Changing a nanobody against ribonuclease VapC

The binder in this study covers a mostly helical surface of ribonuclease VapC from Actinomycetota. Nonpolar side chains from neighbouring helices form a patch there, bordered by a loop, small polar residues and positive charges.

The target sequence: MTFVLDASVVVACVMPDETSQRATAVLGRLTKTHAIVPSLWSYEVASAIHNAARRGRMTEADAALALRSLVNLPLTHVEPEPTRLIEIAQMTGLTVYDSSYLALSMSRGLPLATFDDRLAAAAIKAGVQILA

The starting nanobody: QVKLQQSGGGLVQPGGSLRLSCAASESIFIFSIMGWYRQAPGNQRELVATITFGGGTNYADSVKGRFTISRDNAKNTVYLQMNNLEPGDTAVYYCNLRYPDDDDGPDDYWGQGTQVTVSS

Modelled complex:
């Protein structure tokens, strides 16, 4: 089943903490299906991985490998409607960036994979299933 | 097809140490889980340790504090450092690579196995 993939899941997968196992299980779905992401996803993931390496949370070698591996993920980039982004951001208090994930889940009727608590709470209020 | 090539193992005295290695034949996804299982004669294969790309580990209670799993992602290689070995650790050790999925069961790949024997 296709799902919307928040950057937080990929970041958790490559980090050395207890959420990496949960994130790995969620991403394992990609052996059988693909995910939908907004256009900003790649920058968000790259920024988070880069910052984690700079802060010493992962090695620079692992960060480089993780970034190169993003190309191999079965993803489709989809643009959400701009007016919908603003509506959702105003209604939920989310950033426009986080609202893009919720907008895609709502417009496509797809579940959302996220480890961001604020985004997950907003999605649940909107009737979107959370994969975690 | 991913192939897992194991190395290490052998005969060691109680209290001794061994290091096992297992290399994948090709690059693997960041959502891979690598690990070690073992099987003694007449027993079921049991989990020893697993490790994620990010370094999240899980250990069987029987090996905690004595065994350390580690992973070199650039080499697609997993290691098991076994310290303070006991006769109960005698088994064939199998390397495992899996990609978890939701409902269809995980895709599993297994190494050829290597014998570890702990005896005086």
């Amino acid at each position: 089943m296709t799902f919307v993939l928040d950057a937080s899941v990929v970041v958790a997968c490559v980090m050395p903490d207890e959420t990496s196992q949960r994130a790995t299980a969620v991403l394992g779905r990609l052996t059988k299906t693909h995910a939908i992401v907004p256009s900003l996803w790649s920058y968000e993931v790259a920024s988070a991985i880069h910052n984690a390496a700079r802060r010493g949370r992962m090695t620079e070698a692992d960060a480089a490998l993780a970034l190169r591996s993003l190309v191999n993920l079965p993803l489709t980039h989809v643009e959400p409607e701009p007016t919908r982004l603003i509506e959702i951001a105003q209604m939920t208090g989310l950033t426009v960036y986080d609202s893009s994930y919720l907008a895609l889940s709502m417009s496509r009727g797809l579940p959302l994979a996220t480890f961001d608590d604020r985004l997950a709470a907003a999605a649940i209020k909107a009737g979107v299933q959370i994969l975690a | 097809q991913v192939k897992l090539q194991q190395s290490g193992g052998g005969l060691v005295q109680p209290g001794g140490s061994l290091r096992l290695s297992c290399a994948a034949s090709e690059s693997i996804f960041i959502f891979s889980i690598m690990g070690w299982y073992r099987q003694a004669p007449g027993n079921q294969r049991e989990l020893v340790a697993t490790i994620t790309f990010g370094g999240g580990t899980n250990y069987a209670d029987s090996v905690k504090g004595r065994f350390t799993i580690s992973r070199d992602n650039a080499k697609n290689t997993v290691y098991l450092q076994m310290n303070n070995l006991e006769p109960g650790d005698t088994a064939v050790y199998y390397c495992n690579l899996r990609y978890p999925d939701d409902d269809d069961g995980p895709d599993d790949y297994w190494g050829q196995g290597t014998q570890v024997t702990v005896s005086s």

The structures and binding effects described here are computational estimates that only experiments could confirm. Numbering runs sequentially along each chain rather than following an antibody scheme.

At the start, the binder's CDR1 loop lies against target V14 and the stretch from T24 to T31. CDR2 meets target S20, Q21, V14, L65 and A66, while the acidic CDR3 reaches R29 and K32. Each candidate makes one change to the running best and is compared with it.

1. D107W replaces a CDR3 aspartate that forms a salt bridge with target K32. Predicted affinity is about the same, so the starting design remains the running best. The tryptophan rests on target T31 and binder P100 gains contact with target G28, but binder D102 loses its salt bridge to R29. The new packing may roughly offset the lost charge pairs.

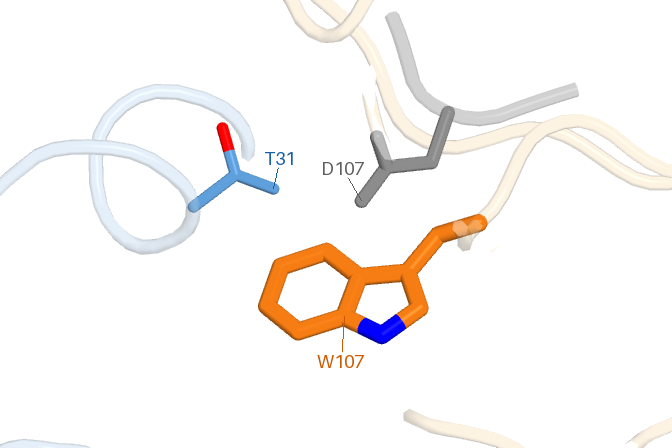
D107W beside target T31, with the old binder laid onto the new pose, the old side chain gray, the new one orange and target residues blue. Dashes in these pictures mark polar contacts in a single prediction; a bond that most other predictions lack is treated as absent in the text.

2. F53H changes the CDR2 phenylalanine that sits against target V14, L65 and A66. The modelled interaction gets much weaker, and the change is dropped. No reliable pose emerges. Histidine is smaller and more polar, so it probably makes a poor partner for three nonpolar side chains.

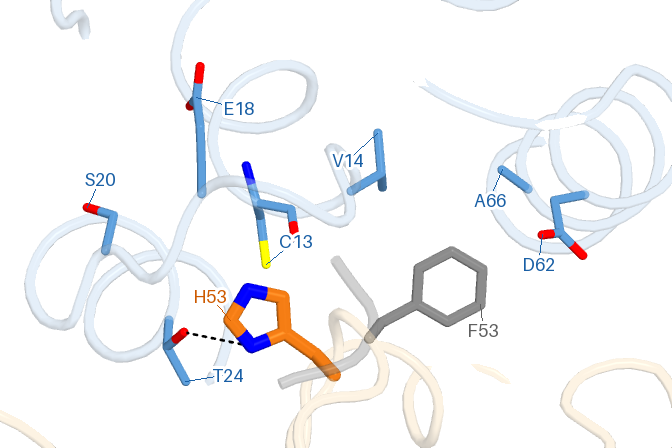
F53H with target C13, V14, E18, S20, T24, D62 and A66.

3. G54Y puts a large ring on a CDR2 glycine that only grazes target C13, V14, M15 and P16. The predicted effect is strongly negative, and the glycine stays. The binder's placement becomes uncertain. A glycine with few contacts can still matter, because there may be no room for a side chain.

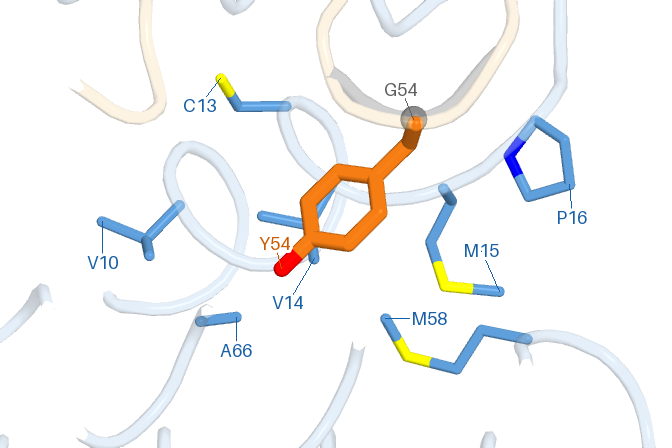
G54Y laid onto the earlier design's pose, with target V10, C13, V14, M15, P16, M58 and A66.

4. I30V trims one carbon from the CDR1 isoleucine that touches target V14. This candidate is inferior by the score and is set aside. With no dependable pose, the reason is tentative, but valine may be too short to fill the space against the nonpolar patch.

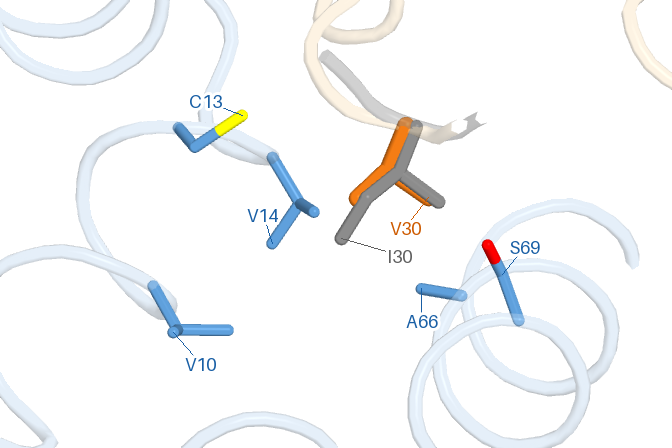
I30V with target V10, C13, V14, A66 and S69.

5. D104G removes a CDR3 side chain that just brushes target K32. The modelled interaction holds about steady, and the running best is unchanged. The glycine makes no lasting target contact. Elsewhere, binder I30 picks up target C13 and L73, while framework N73 loses a hydrogen bond to target D62. The aspartate seems to contribute little here.

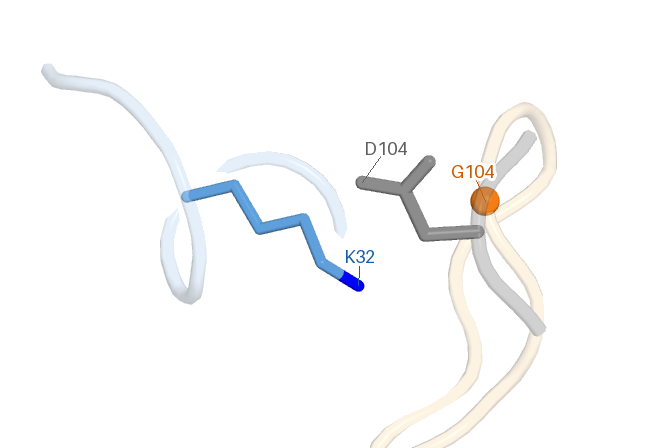
D104G near target K32.

6. G54P places proline at the CDR2 glycine that lightly contacts target C13 through P16. Predicted affinity is far lower, so this change is discarded. Again the pose is unreliable. Tyrosine and proline both add bulk and restrict the backbone, suggesting that the position needs glycine's small size, its freedom to turn, or both.

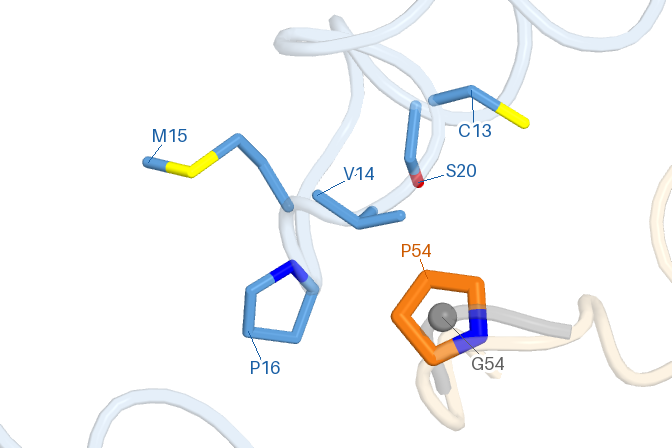
G54P with target C13, V14, M15, P16 and S20.

7. D102H swaps the CDR3 aspartate that lies against target R29 and forms a salt bridge with it. The predicted effect is roughly neutral, and the aspartate is retained. Histidine contacts target A25 and R29, binder I30 gains C13 and L73, and the framework hydrogen bond to target D62 disappears. Packing by the ring may compensate for the missing charge.

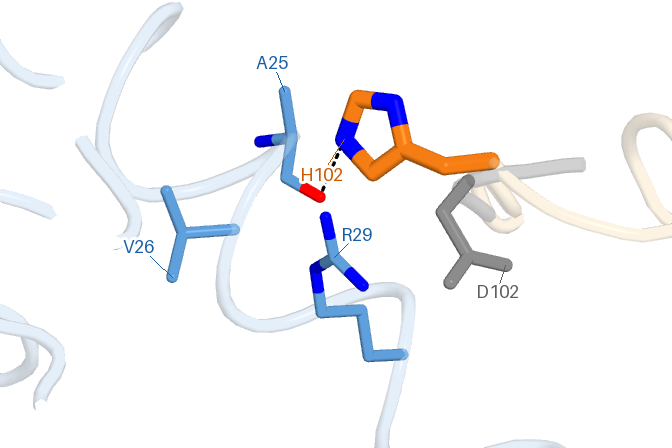
D102H with target A25, V26 and R29.

8. D103E lengthens a CDR3 aspartate that has no consistent contact with the target. The modelled interaction gets much stronger, and this candidate becomes the running best. The glutamate lies along target R29, forms a salt bridge with it and hydrogen bonds to the backbone of target M1. Its neighbours also settle in: binder D101 meets target G28, and D102 contacts target A25, adding a hydrogen bond between their backbones. One extra methylene apparently brings the same charge within reach of partners and steadies the loop.

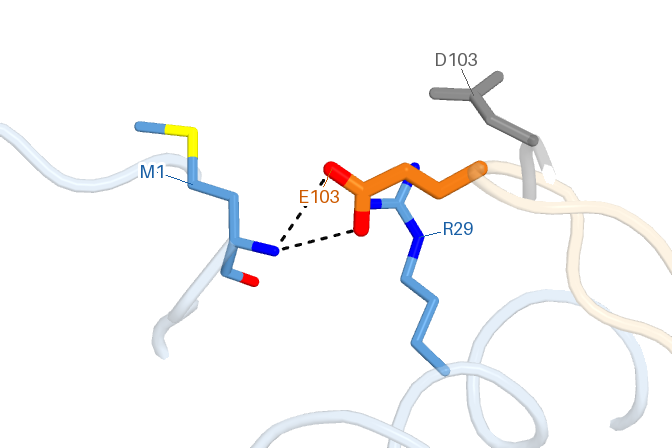
D103E with target M1 and R29.

9. E103L exchanges that glutamate, with its links to target M1 and R29, for a nonpolar side chain. Predicted affinity is lower, so E103 stays. Leucine still touches R29 but can form neither the salt bridge nor the hydrogen bond, and the recently gained contacts of binder D101 and D102 vanish. Taken with the aspartate result, this suggests that the position needs both reach and a negative charge.

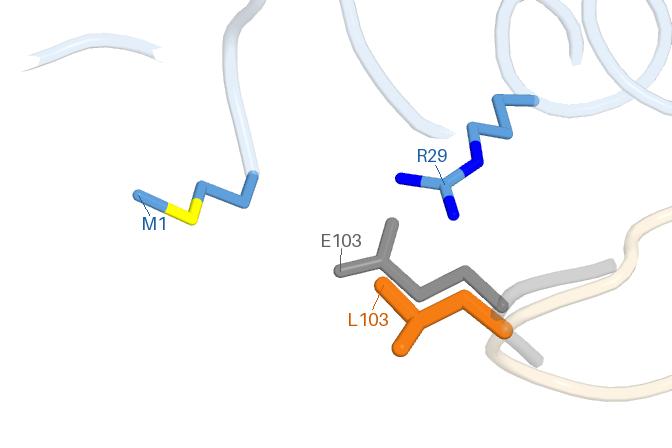
E103L with target M1 and R29.

10. D101S alters a CDR3 aspartate that contacts target G28 and R29 and pairs with K32. By the score the candidate is about level with the running best, and it is not adopted. Serine only skims target A25, G28 and R29, and binder G105 loses a backbone hydrogen bond to K32. The contacts do not explain why these losses cost so little.

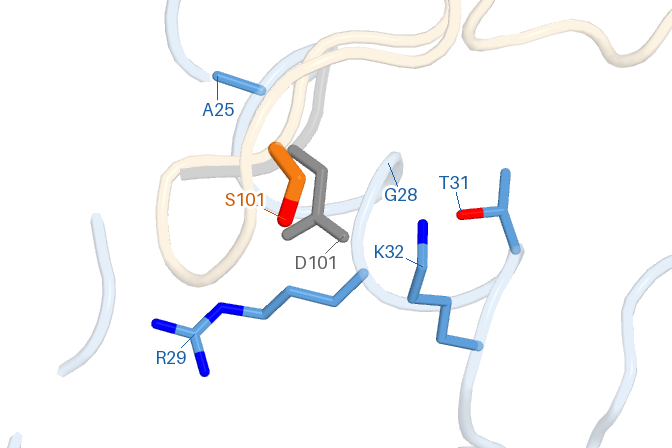
D101S with target A25, G28, R29, T31 and K32.

11. F31S removes the CDR1 ring that spans target T24, L27, G28, L30, T31 and L73. The predicted effect is negative, and the phenylalanine is kept. Serine reaches only T24 and L27. Binder F29 takes over L30, T31 and L73, but binder I30 loses V14 and F53 loses L65 and A66. The ring at position 31 likely both covers this surface and keeps the other nonpolar contacts aligned.

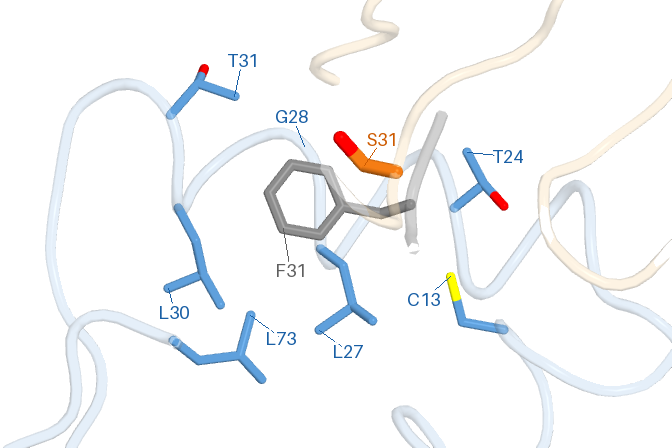
F31S with target C13, T24, L27, G28, L30, T31 and L73.

12. S32N enlarges a CDR1 serine at the fringe of target T24. Predicted affinity hardly moves, and the running best stands. Asparagine is just as marginal a contact, though the loop's packing shifts. Binder F29 gains target T31 and L73, I30 trades V14 for S69, and F31 loses T24 and G28. These exchanges may cancel out.

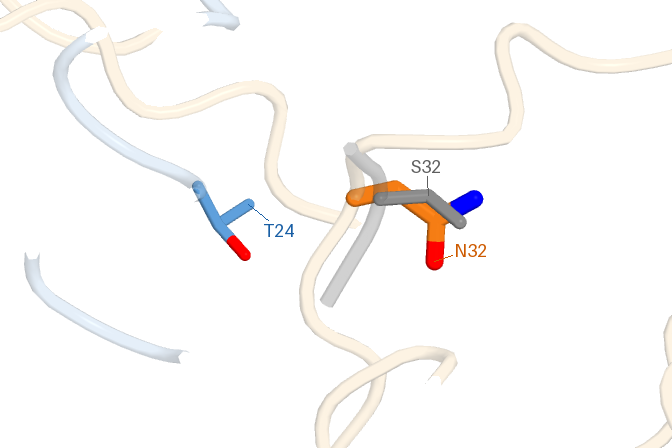
S32N near target T24.

13. D102N neutralizes the CDR3 aspartate that now pairs with target R29 and holds A25 through packing and a backbone hydrogen bond. The modelled interaction gets weaker, and the change is not carried forward. Asparagine makes only glancing contact with either residue. Binder D101 lets go of target G28 and R29, and F53 loses L65, although I30 gains C13 and L73. Histidine was tolerated here before E103 arrived, so either its packing made up for the charge or the aspartate matters more in the present loop.

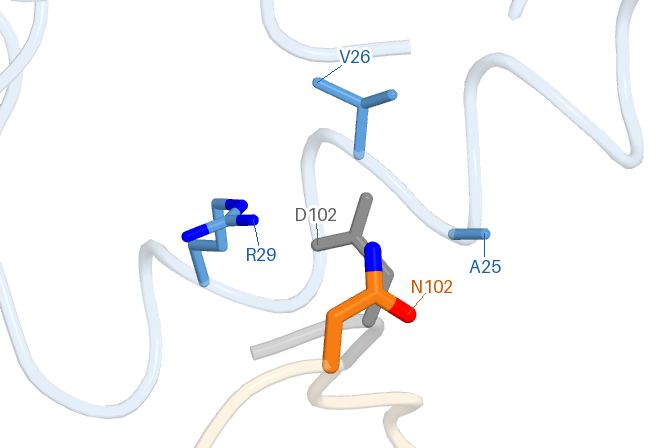
D102N with target A25, V26 and R29.

14. G56Y adds a ring to a CDR2 glycine that lies loosely beside target P16 and Q21. This candidate is superior by the score and becomes the running best, with E103 retained. Tyrosine covers target P16, D17, E18 and Q21. Binder N58 gains a hydrogen bond to Q21, while T52 gives up its contact there. Unlike position 54, this site seems to have room for a ring, whose polar tip suits a partly charged surface.

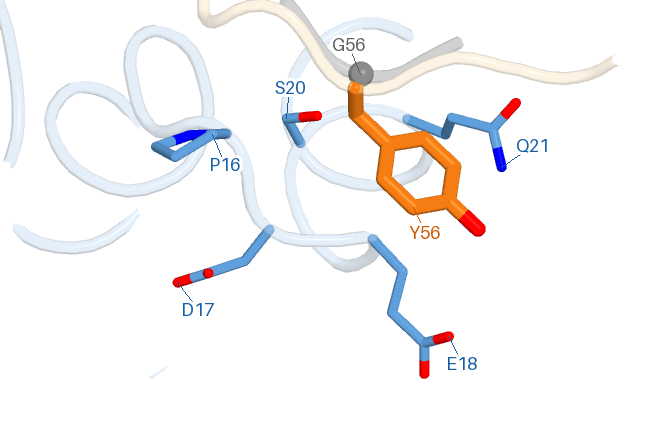
G56Y with target P16, D17, E18, S20 and Q21.

15. Y99W enlarges the CDR3 aromatic residue resting on target T31. The predicted effect is sharply negative, so the tyrosine remains. Tryptophan touches target G28 as well as T31. Binder F31 loses T24 and G28 while gaining C13, and I30 moves from V14 to S69. The bigger ring may crowd CDR1, but S32N produced similar shifts at no clear cost, so the contacts alone do not account for the drop.

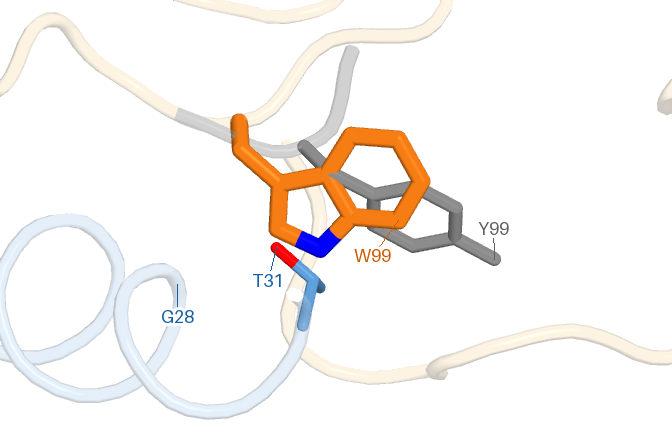
Y99W with target G28 and T31.

16. I30P puts proline in place of the CDR1 isoleucine next to target V14. Predicted affinity is much lower, and the isoleucine is kept. Proline contacts target S69 instead, and binder F31 loses target L30. Like valine, proline has less reach than isoleucine, and its rigid backbone may also distort the loop.

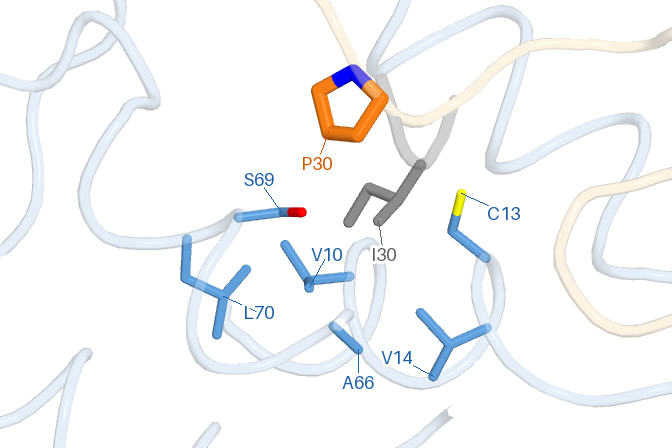
I30P with target V10, C13, V14, A66, S69 and L70.

The best design overall is G56Y/D103E, which has a confidently modelled interface and much higher predicted affinity than the starting nanobody.

Its sequence: QVKLQQSGGGLVQPGGSLRLSCAASESIFIFSIMGWYRQAPGNQRELVATITFGGYTNYADSVKGRFTISRDNAKNTVYLQMNNLEPGDTAVYYCNLRYPDDEDGPDDYWGQGTQVTVSS

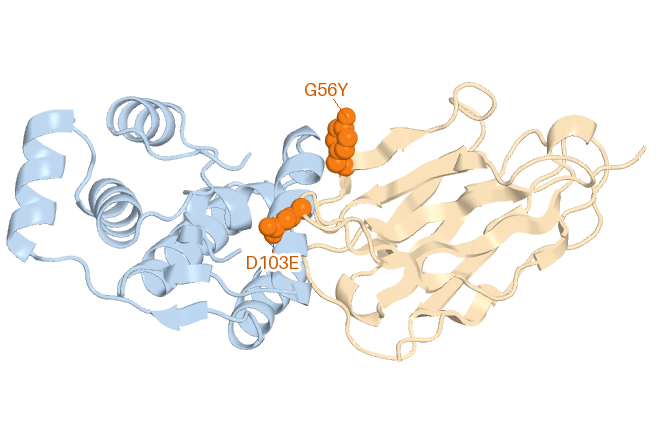
The whole final complex, with the target pale blue, the binder pale orange and the changed side chains at G56Y/D103E as orange spheres.

Against this target, the predictions favor a nonpolar core with an acidic edge. The core wants a large hydrophobic ring at binder position 31 across target T24 to T31 and L73, another at 53 against V14, L65 and A66, and isoleucine's reach at 30. Tyrosine suits position 56, over target P16 to E18 and Q21, and position 99, beside T31. At the edge, target R29 is best served by glutamate at 103, which also reaches M1, with aspartate alongside at 102.

Binder positions 32, 101, 104 and 107 each tolerate the one replacement tried, so the links to target K32 look individually dispensable. The predictions argue against shrinking the core side chains or making them polar, adding bulk or rigidity at G54, enlarging Y99 to tryptophan, and removing the charge from the E103 and D102 pair.